# Reading the interface of a minibinder for a GSKIP domain

A glycine sits on one helix of our target, among a phenylalanine and several leucines. With no side chain, it makes a low spot in a bulky, greasy surface. The target is a GSKIP domain-containing protein from Pancrustacea, and its partner is a 65-residue minibinder with three helices. Every structure and every verdict on binding here comes from computation, not experiment.

Here is the target: MSEASSDLENWQMEAESVINDVKDHVNELKISQKLGSSNQFIYLNLRTIENEEFCIELSARGFRIVGRSFDTNSIDSDEYFETPYSLLNSVSKKFKDSFGNALLEKLGELTYRLV

And here is the starting binder: RKRKEDVLTKEEYQSARRYFSGNPEQEERFVSEISIANNIEDAPEEVLREIRRAKIDFLEKIRRR

The two are predicted to dock like this:
Amino acid sequence: MSEASSDLENWQMEAESVINDVKDHVNELKISQKLGSSNQFIYLNLRTIENEEFCIELSARGFRIVGRSFDTNSIDSDEYFETPYSLLNSVSKKFKDSFGNALLEKLGELTYRLV
Amino acid sequence: RKRKEDVLTKEEYQSARRYFSGNPEQEERFVSEISIANNIEDAPEEVLREIRRAKIDFLEKIRRR
Repeated sequence: MSEASSDLENWQMEAESVINDVKDHVNELKISQKLGSSNQFIYLNLRTIENEEFCIELSARGFRIVGRSFDTNSIDSDEYFETPYSLLNSVSKKFKDSFGNALLEKLGELTYRLV
Repeated sequence: RKRKEDVLTKEEYQSARRYFSGNPEQEERFVSEISIANNIEDAPEEVLREIRRAKIDFLEKIRRR
């Protein structure tokens, strides 16, 4: 069972892991300093390659869009994404293309080595 | 025969292909790369394992909602 203090540190570490995993495929993804965090959630500010802004809540329920600008929690949506990839695929065509291209480039490198 | 099975299951292939379906150039590239991997003779097992791992990792990331 996760404890309250451990949950807060875990959400910050989880957010940092997410940021590192997708940073090459977005213009900006950073932990919101203005909305704060708790043992139950943390907020991320996203700027897509298209230059569209979102504020995202990360919690045990997953990723939820809570704003369409930085540091904004004004949308009460019931839609949760289980992964950062599913959220980003839904809001950013250029993320989808960039992330998919990374796989295709890796495959091309590996199949070239088979020759 | 150097290979007995494809590098992806039918379900894995269709999942990945659907991901690329909104971008015809990427879809063609994906189909081509999988075909190459499935048909290469004398492929080192280590490289085949790397290809499968890359695809499984990708599929895991794109399958979840």

That glycine is the target's G100, and the binder's F20 and F58 lie against it. Binder helices 2 and 3 follow the target helix out to L114, while the binder's tail meets a target loop around E82. We compare each variant with the reference, meaning the best design so far, beginning with this one.

## Along the target helix

We begin with A to I at position 54, in helix 3, and predicted binding stays about the same. Isoleucine rests against the target's K106, just as alanine does, so the added bulk finds no new partner. Elsewhere, the binder's E50 loses its salt bridge to target R113. We keep the reference.

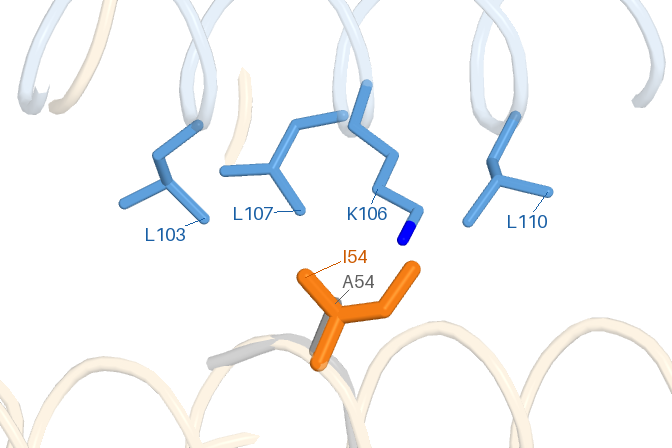
A to I at position 54, with the old side chain gray, the new one orange, and target L103, K106, L107 and L110 blue. In every panel, a dashed line is a polar contact in that particular model; some don't hold up in repeat predictions, and the text doesn't count them.

Now take N to D at position 23, E to M at position 33 and A to F at position 43. The predicted loss is large, and the binder cannot be placed reliably. In the reference, these positions hydrogen-bond to target D97 and T111 and touch L114, respectively. An aspartate facing D97 may be repelled, but we cannot separate the changes.

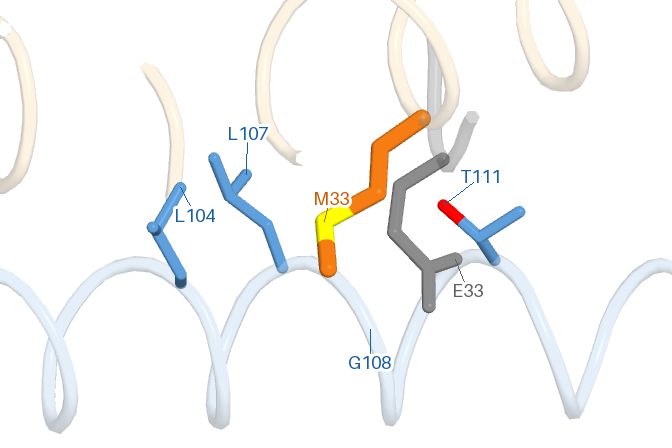
E to M at position 33, beside target L104, L107, G108 and T111.

Combining Y to N at position 19 with E to W at position 50 is predicted to weaken binding greatly. No trustworthy arrangement emerges, so we read the old contacts: the tyrosine hydrogen-bonds to target N89 and K96, and the glutamate pairs with target R113. Asparagine may fall short, and tryptophan cannot supply the charge.

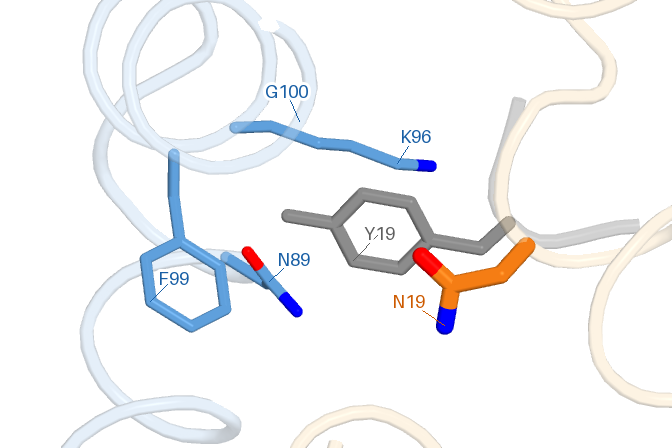
Y to N at position 19, near target N89, K96, F99 and G100.

What about Q to I at position 26, in helix 2? It brings a predicted loss. Glutamine hydrogen-bonds to the backbone of target D97 and leans on L104. Isoleucine instead sets a nonpolar side chain against the target's polar D97 and N101, which is probably a poor trade for that bond.

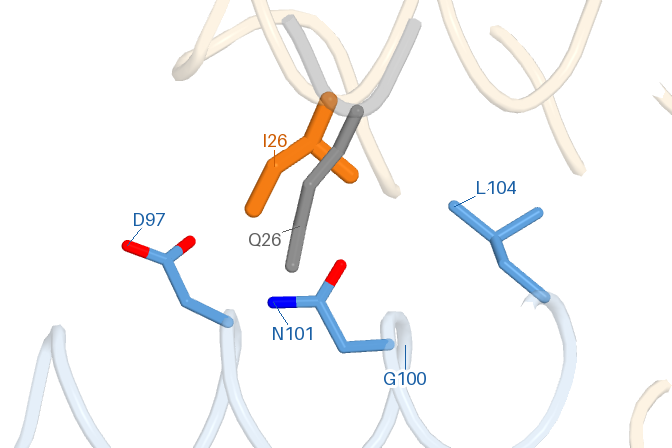
Q to I at position 26, with target D97, G100, N101 and L104.

In helix 1, A to M at position 16 is predicted to strengthen binding. Alanine has no lasting contact with the target, while the longer methionine just reaches its L103. This may extend the hydrophobic patch, though so light a touch may not be the whole explanation: the binder's far end also rearranges, with R63 replacing R64 as the partner of target E82. This variant becomes the reference.

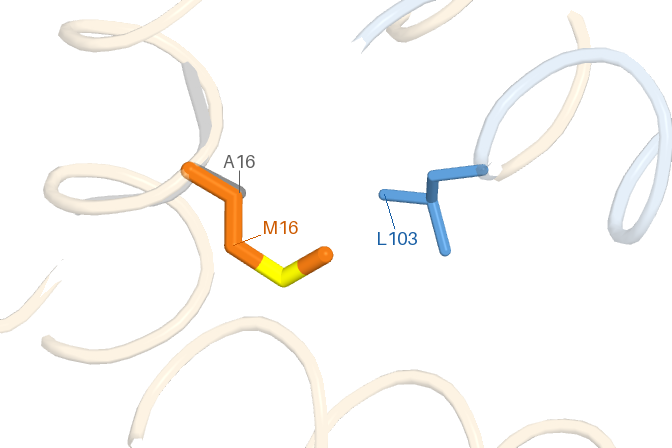
A to M at position 16, next to target L103.

## Around the target's F99 and the neighboring leucines

With K to W at position 61, late in helix 3, we see a large predicted loss. Lysine lies along target Y85 and F99, and its backbone bonds to target T83. Tryptophan retains only the F99 contact, and the binder's Y19 loses its hold on target N89. A broad, rigid ring seems to fit poorly where a slender chain lies.

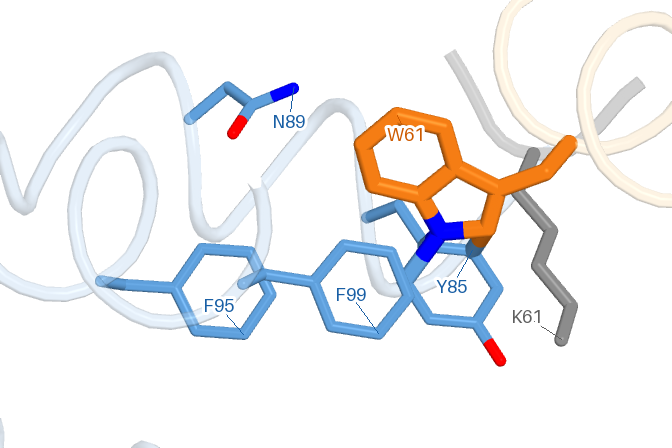
K to W at position 61, among target Y85, N89, F95 and F99.

Next come I to L at position 34 and A to V at position 54, which leave predicted binding essentially unchanged. Position 34 gives up a faint contact with target L107, while valine settles against target K106. These look like minor adjustments, and neither is carried forward.

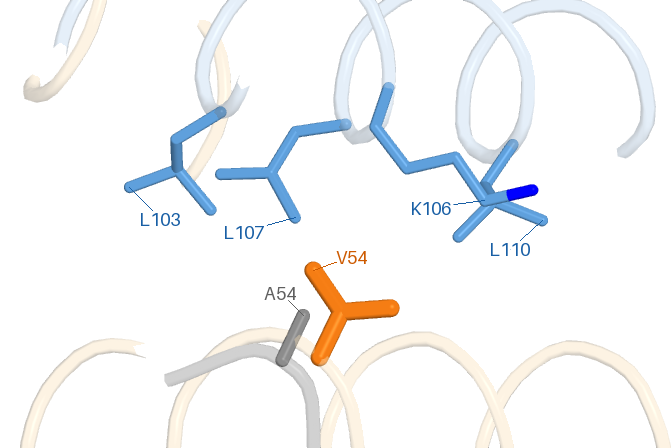
A to V at position 54, facing target L103, K106, L107 and L110.

Consider F to I at position 20, I to Y at position 40 and F to N at position 58. Binding is predicted to weaken sharply, with no dependable placement of the binder. The original phenylalanines together cover target F99, G100, L103 and L104, and the isoleucine meets target L114. Removing both rings plausibly empties the center of the interface, though the tyrosine may contribute too.

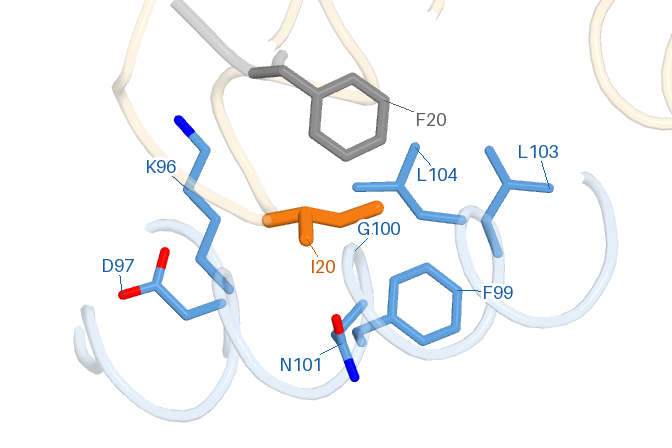
F to I at position 20, overlaid on the reference pose near target F99, G100, L103 and L104.

Pairing F to L at position 20 with I to R at position 62 produces a large predicted loss. Leucine only grazes target G100 and L104. Arginine leaves the isoleucine's light contacts with target N89 and F99 for a salt bridge to target E14, and the binder shifts. A new salt bridge, then, does not guarantee a better interface.

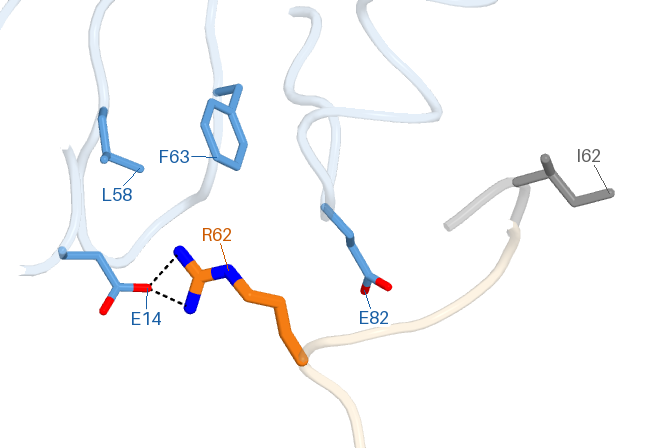
I to R at position 62, with the old binder overlaid on the new pose near target E14, L58, F63 and E82.

Here we have F to Y at position 30, P to V at position 44 and K to N at position 61. Together they are predicted to weaken binding severely, and the bound arrangement is uncertain. The binder's F30 normally sits on target L104 and L107, where a hydroxyl could be costly to bury. Asparagine may also miss lysine's contacts with target Y85 and F99, while the proline only skims target L114.

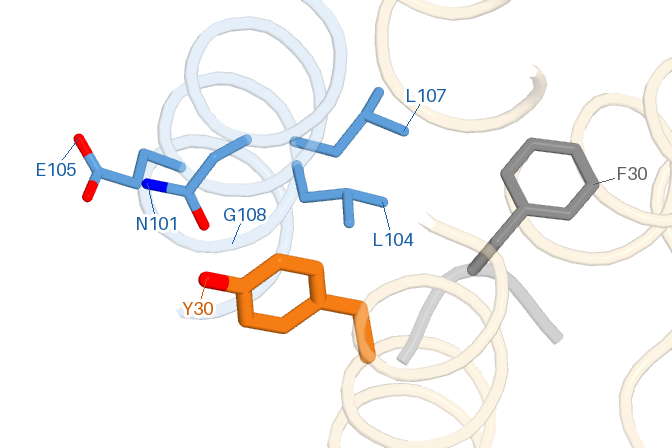
F to Y at position 30, superimposed on the reference pose beside target N101, L104 and L107.

## From the target's N89 to G100

The variant with Y to Q at position 19 and I to V at position 62 gives a predicted gain. Glutamine preserves hydrogen bonds to target N89 and the K96 backbone, and adds contact with F99. Valine lightly brushes target T83, Y85, N89 and F99. Nearby, the backbones of binder R18 and S21 bond to target K96, and binder M16 settles onto target L103. We cannot credit either change alone, and both enter the reference.

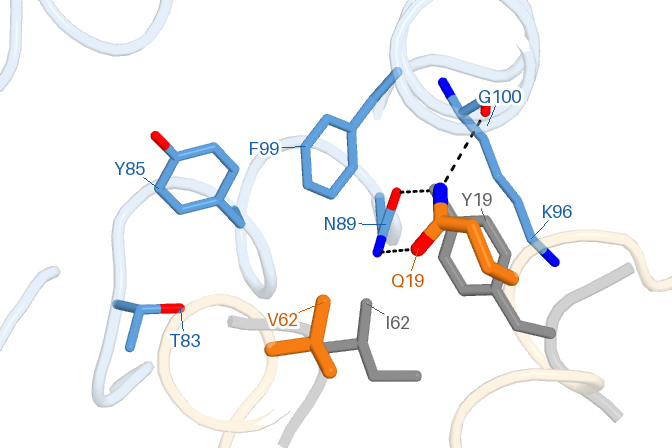
Y to Q at position 19 and I to V at position 62, with target Y85, N89, K96 and F99.

Now we see F to L at position 20 by itself, and the predicted loss is large. Leucine still meets target G100 and L104 but misses L103, and the binder's F58 comes away from target F99. The low spot at the glycine apparently suits a broad, flat ring better than a branched chain.

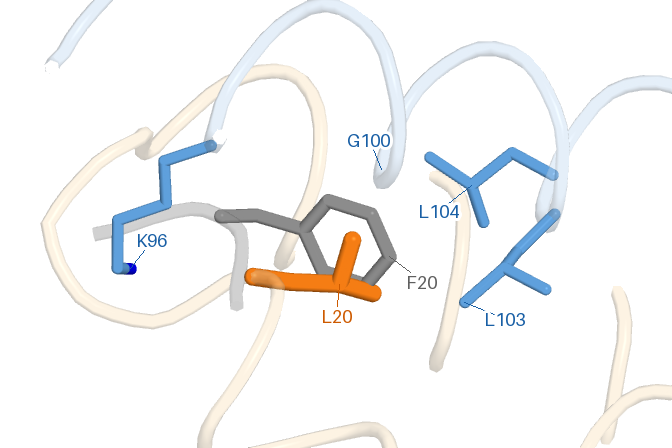
F to L at position 20, against target K96, G100, L103 and L104.

Put F to Y at position 30 together with K to F at position 61, and binding is predicted to weaken greatly. There is no reliable complex to inspect. The changes bring a hydroxyl toward target L104 and L107, and a ring into lysine's place by target Y85 and F99. Both echo earlier losses, and either could be responsible.

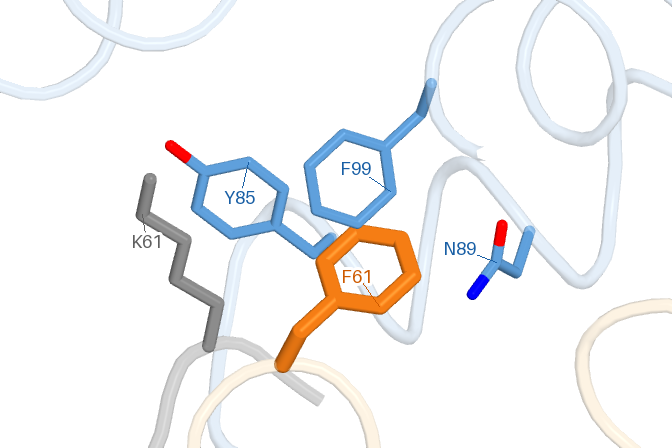
K to F at position 61, placed on the reference pose by target Y85, N89 and F99.

In the loop after helix 1, N to R at position 23 causes a steep predicted loss. Asparagine hydrogen-bonds to target D97. Arginine makes a salt bridge there and reaches the target's K93 backbone, but it also brings positive charge close to target K96. Meanwhile, binder Q19 loses its bonds to target N89 and K96. Repulsion and disturbed neighbors probably outweigh the new pairing.

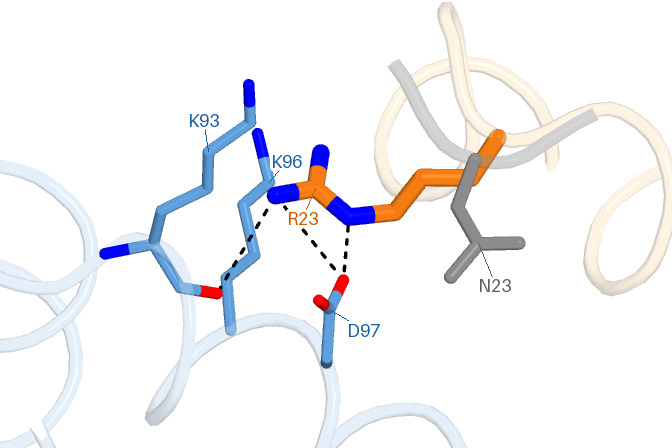
N to R at position 23, alongside target K93, K96 and D97.

## Helices 1 and 3, and the target's E82 loop

Our next variant carries Q to Y at position 19, K to V at position 55 and R to M at position 63. It is predicted to strengthen binding. Tyrosine keeps the bond to target N89 and lies against K96 in place of F99. Valine meets target L107, where lysine has no steady contact, and methionine gives up arginine's salt bridge to target E82. Better hydrophobic cover of L107 is a plausible reason, though no variant isolates it. All three changes go into the reference.

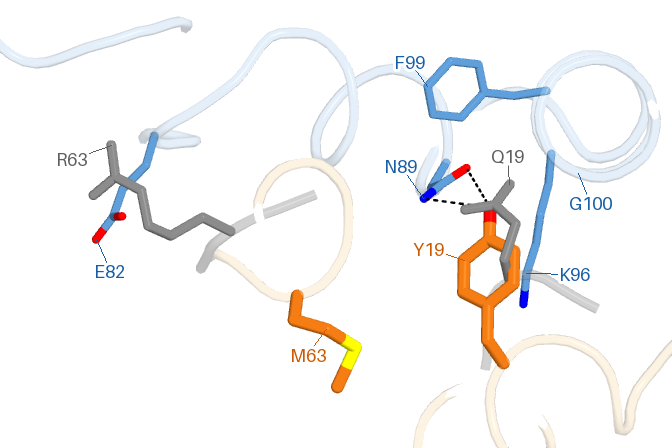
Q to Y at position 19 and R to M at position 63, with target E82, N89, K96 and F99.

For M to Q at position 16, Y to E at position 19 and I to Q at position 36, the result is a large predicted loss. The binder finds no convincing placement. Polar side chains replace the hydrophobic ones touching target L103 and T111, and an acid replaces the ring beside target N89 and K96. Lost nonpolar contact may explain much of this.

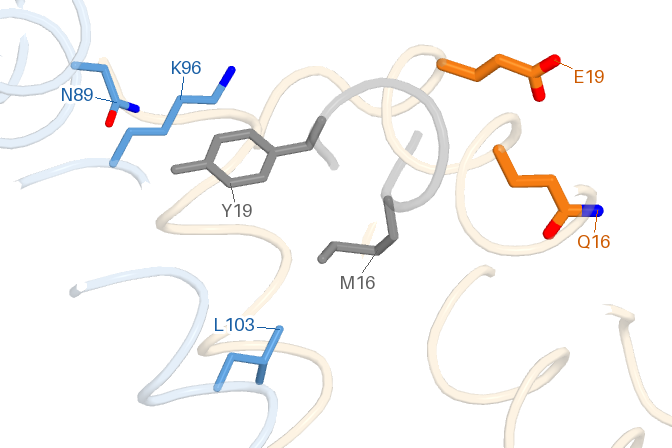
Y to E at position 19 and M to Q at position 16, overlaid on the reference pose near target N89, K96 and L103.

Changing F to I at position 58 and R to Q at position 64 is predicted to weaken binding. Isoleucine holds target F99 and L103 but no longer covers G100. Glutamine adds hydrogen bonds to target S86 and the E82 backbone, while the binder's R65 loses its bonds to those residues. The tail may simply be trading contacts, leaving the missing ring uncompensated.

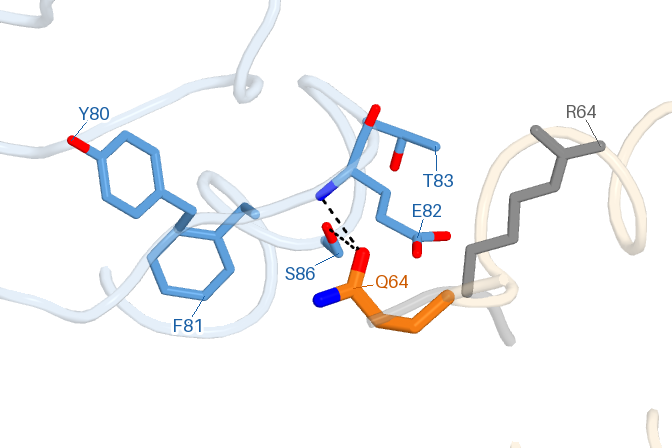
R to Q at position 64, beside target F81, E82, T83 and S86.

What about E to W at position 50 with F to Y at position 58? The predicted loss is large, and the geometry is too uncertain to read. Tryptophan removes the charge that pairs with target R113, and tyrosine adds a hydroxyl to the ring on target F99, G100 and L103. Either could be a chemical mismatch.

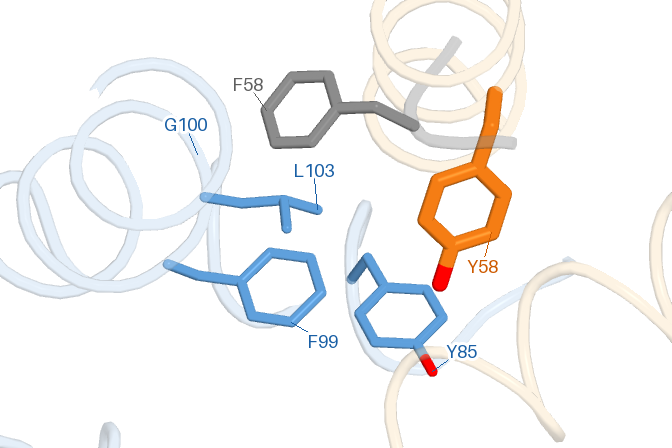
F to Y at position 58, among target Y85, F99, G100 and L103.

Together, K to I at position 61 and V to Y at position 62 are predicted to weaken binding sharply. Position 61 stays against target Y85 but loses its backbone bond to T83. Position 62 moves from target F99 to Y85, and binder Y19 loses its bond to target N89. Crowding in this corner is one possible reading.

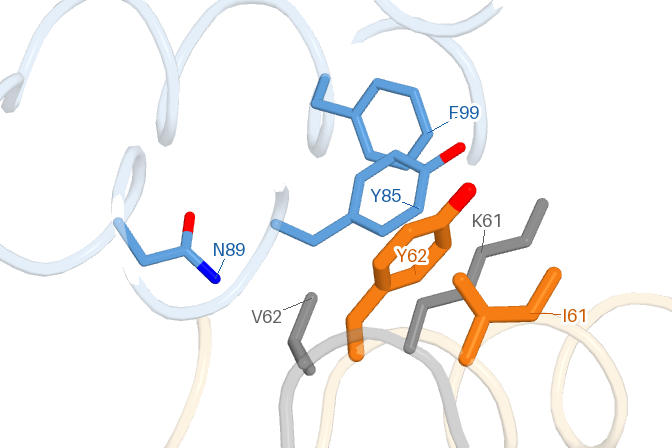
K to I at position 61 and V to Y at position 62, near target Y85, N89 and F99.

## The whole interface

The best design overall is the reference we now hold: RKRKEDVLTKEEYQSMRRYFSGNPEQEERFVSEISIANNIEDAPEEVLREIRRAVIDFLEKVMRR

It differs from the start by A to M at position 16, K to V at position 55, I to V at position 62 and R to M at position 63, with tyrosine back at position 19. Its predicted gain over the start is large, and its modelled interface is a confident one.

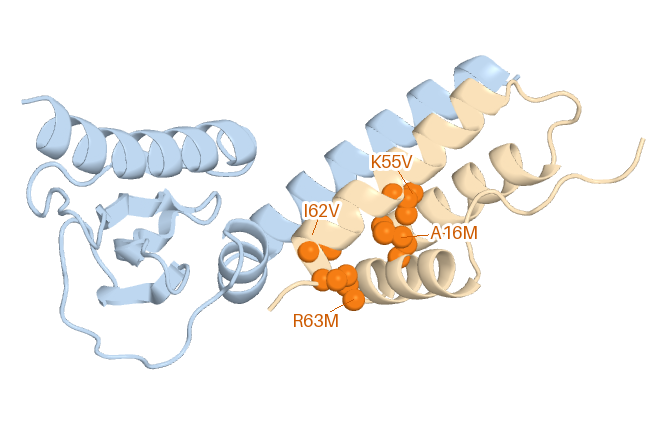
The final complex, with the target pale blue, the binder pale orange and the side chains that differ from the start as orange spheres.

So what does this target want? The predictions favor hydrophobic cover along its helix. That means phenylalanine at binder positions 20 and 58 over target G100, and at position 30 against target L104 and L107, with the cleanest evidence at position 20. Methionine at 16 and valine at 55 extend the cover, while position 54 shows no benefit from extra bulk.

Around that center, the predictions favor well-matched polar partners: the binder's N23 and Q26 for target D97, tyrosine or glutamine at position 19 for target N89, and probably glutamate at 50 for target R113. Near target Y85 and F99, they favor a slender lysine at 61 and a compact valine at 62.

They argue against shrinking the central rings, or placing isoleucine at 26, arginine at 23 or a bulky ring at 61. Hydroxyls on the rings at 30 and 58 also look unfavorable, though we see those only alongside other changes.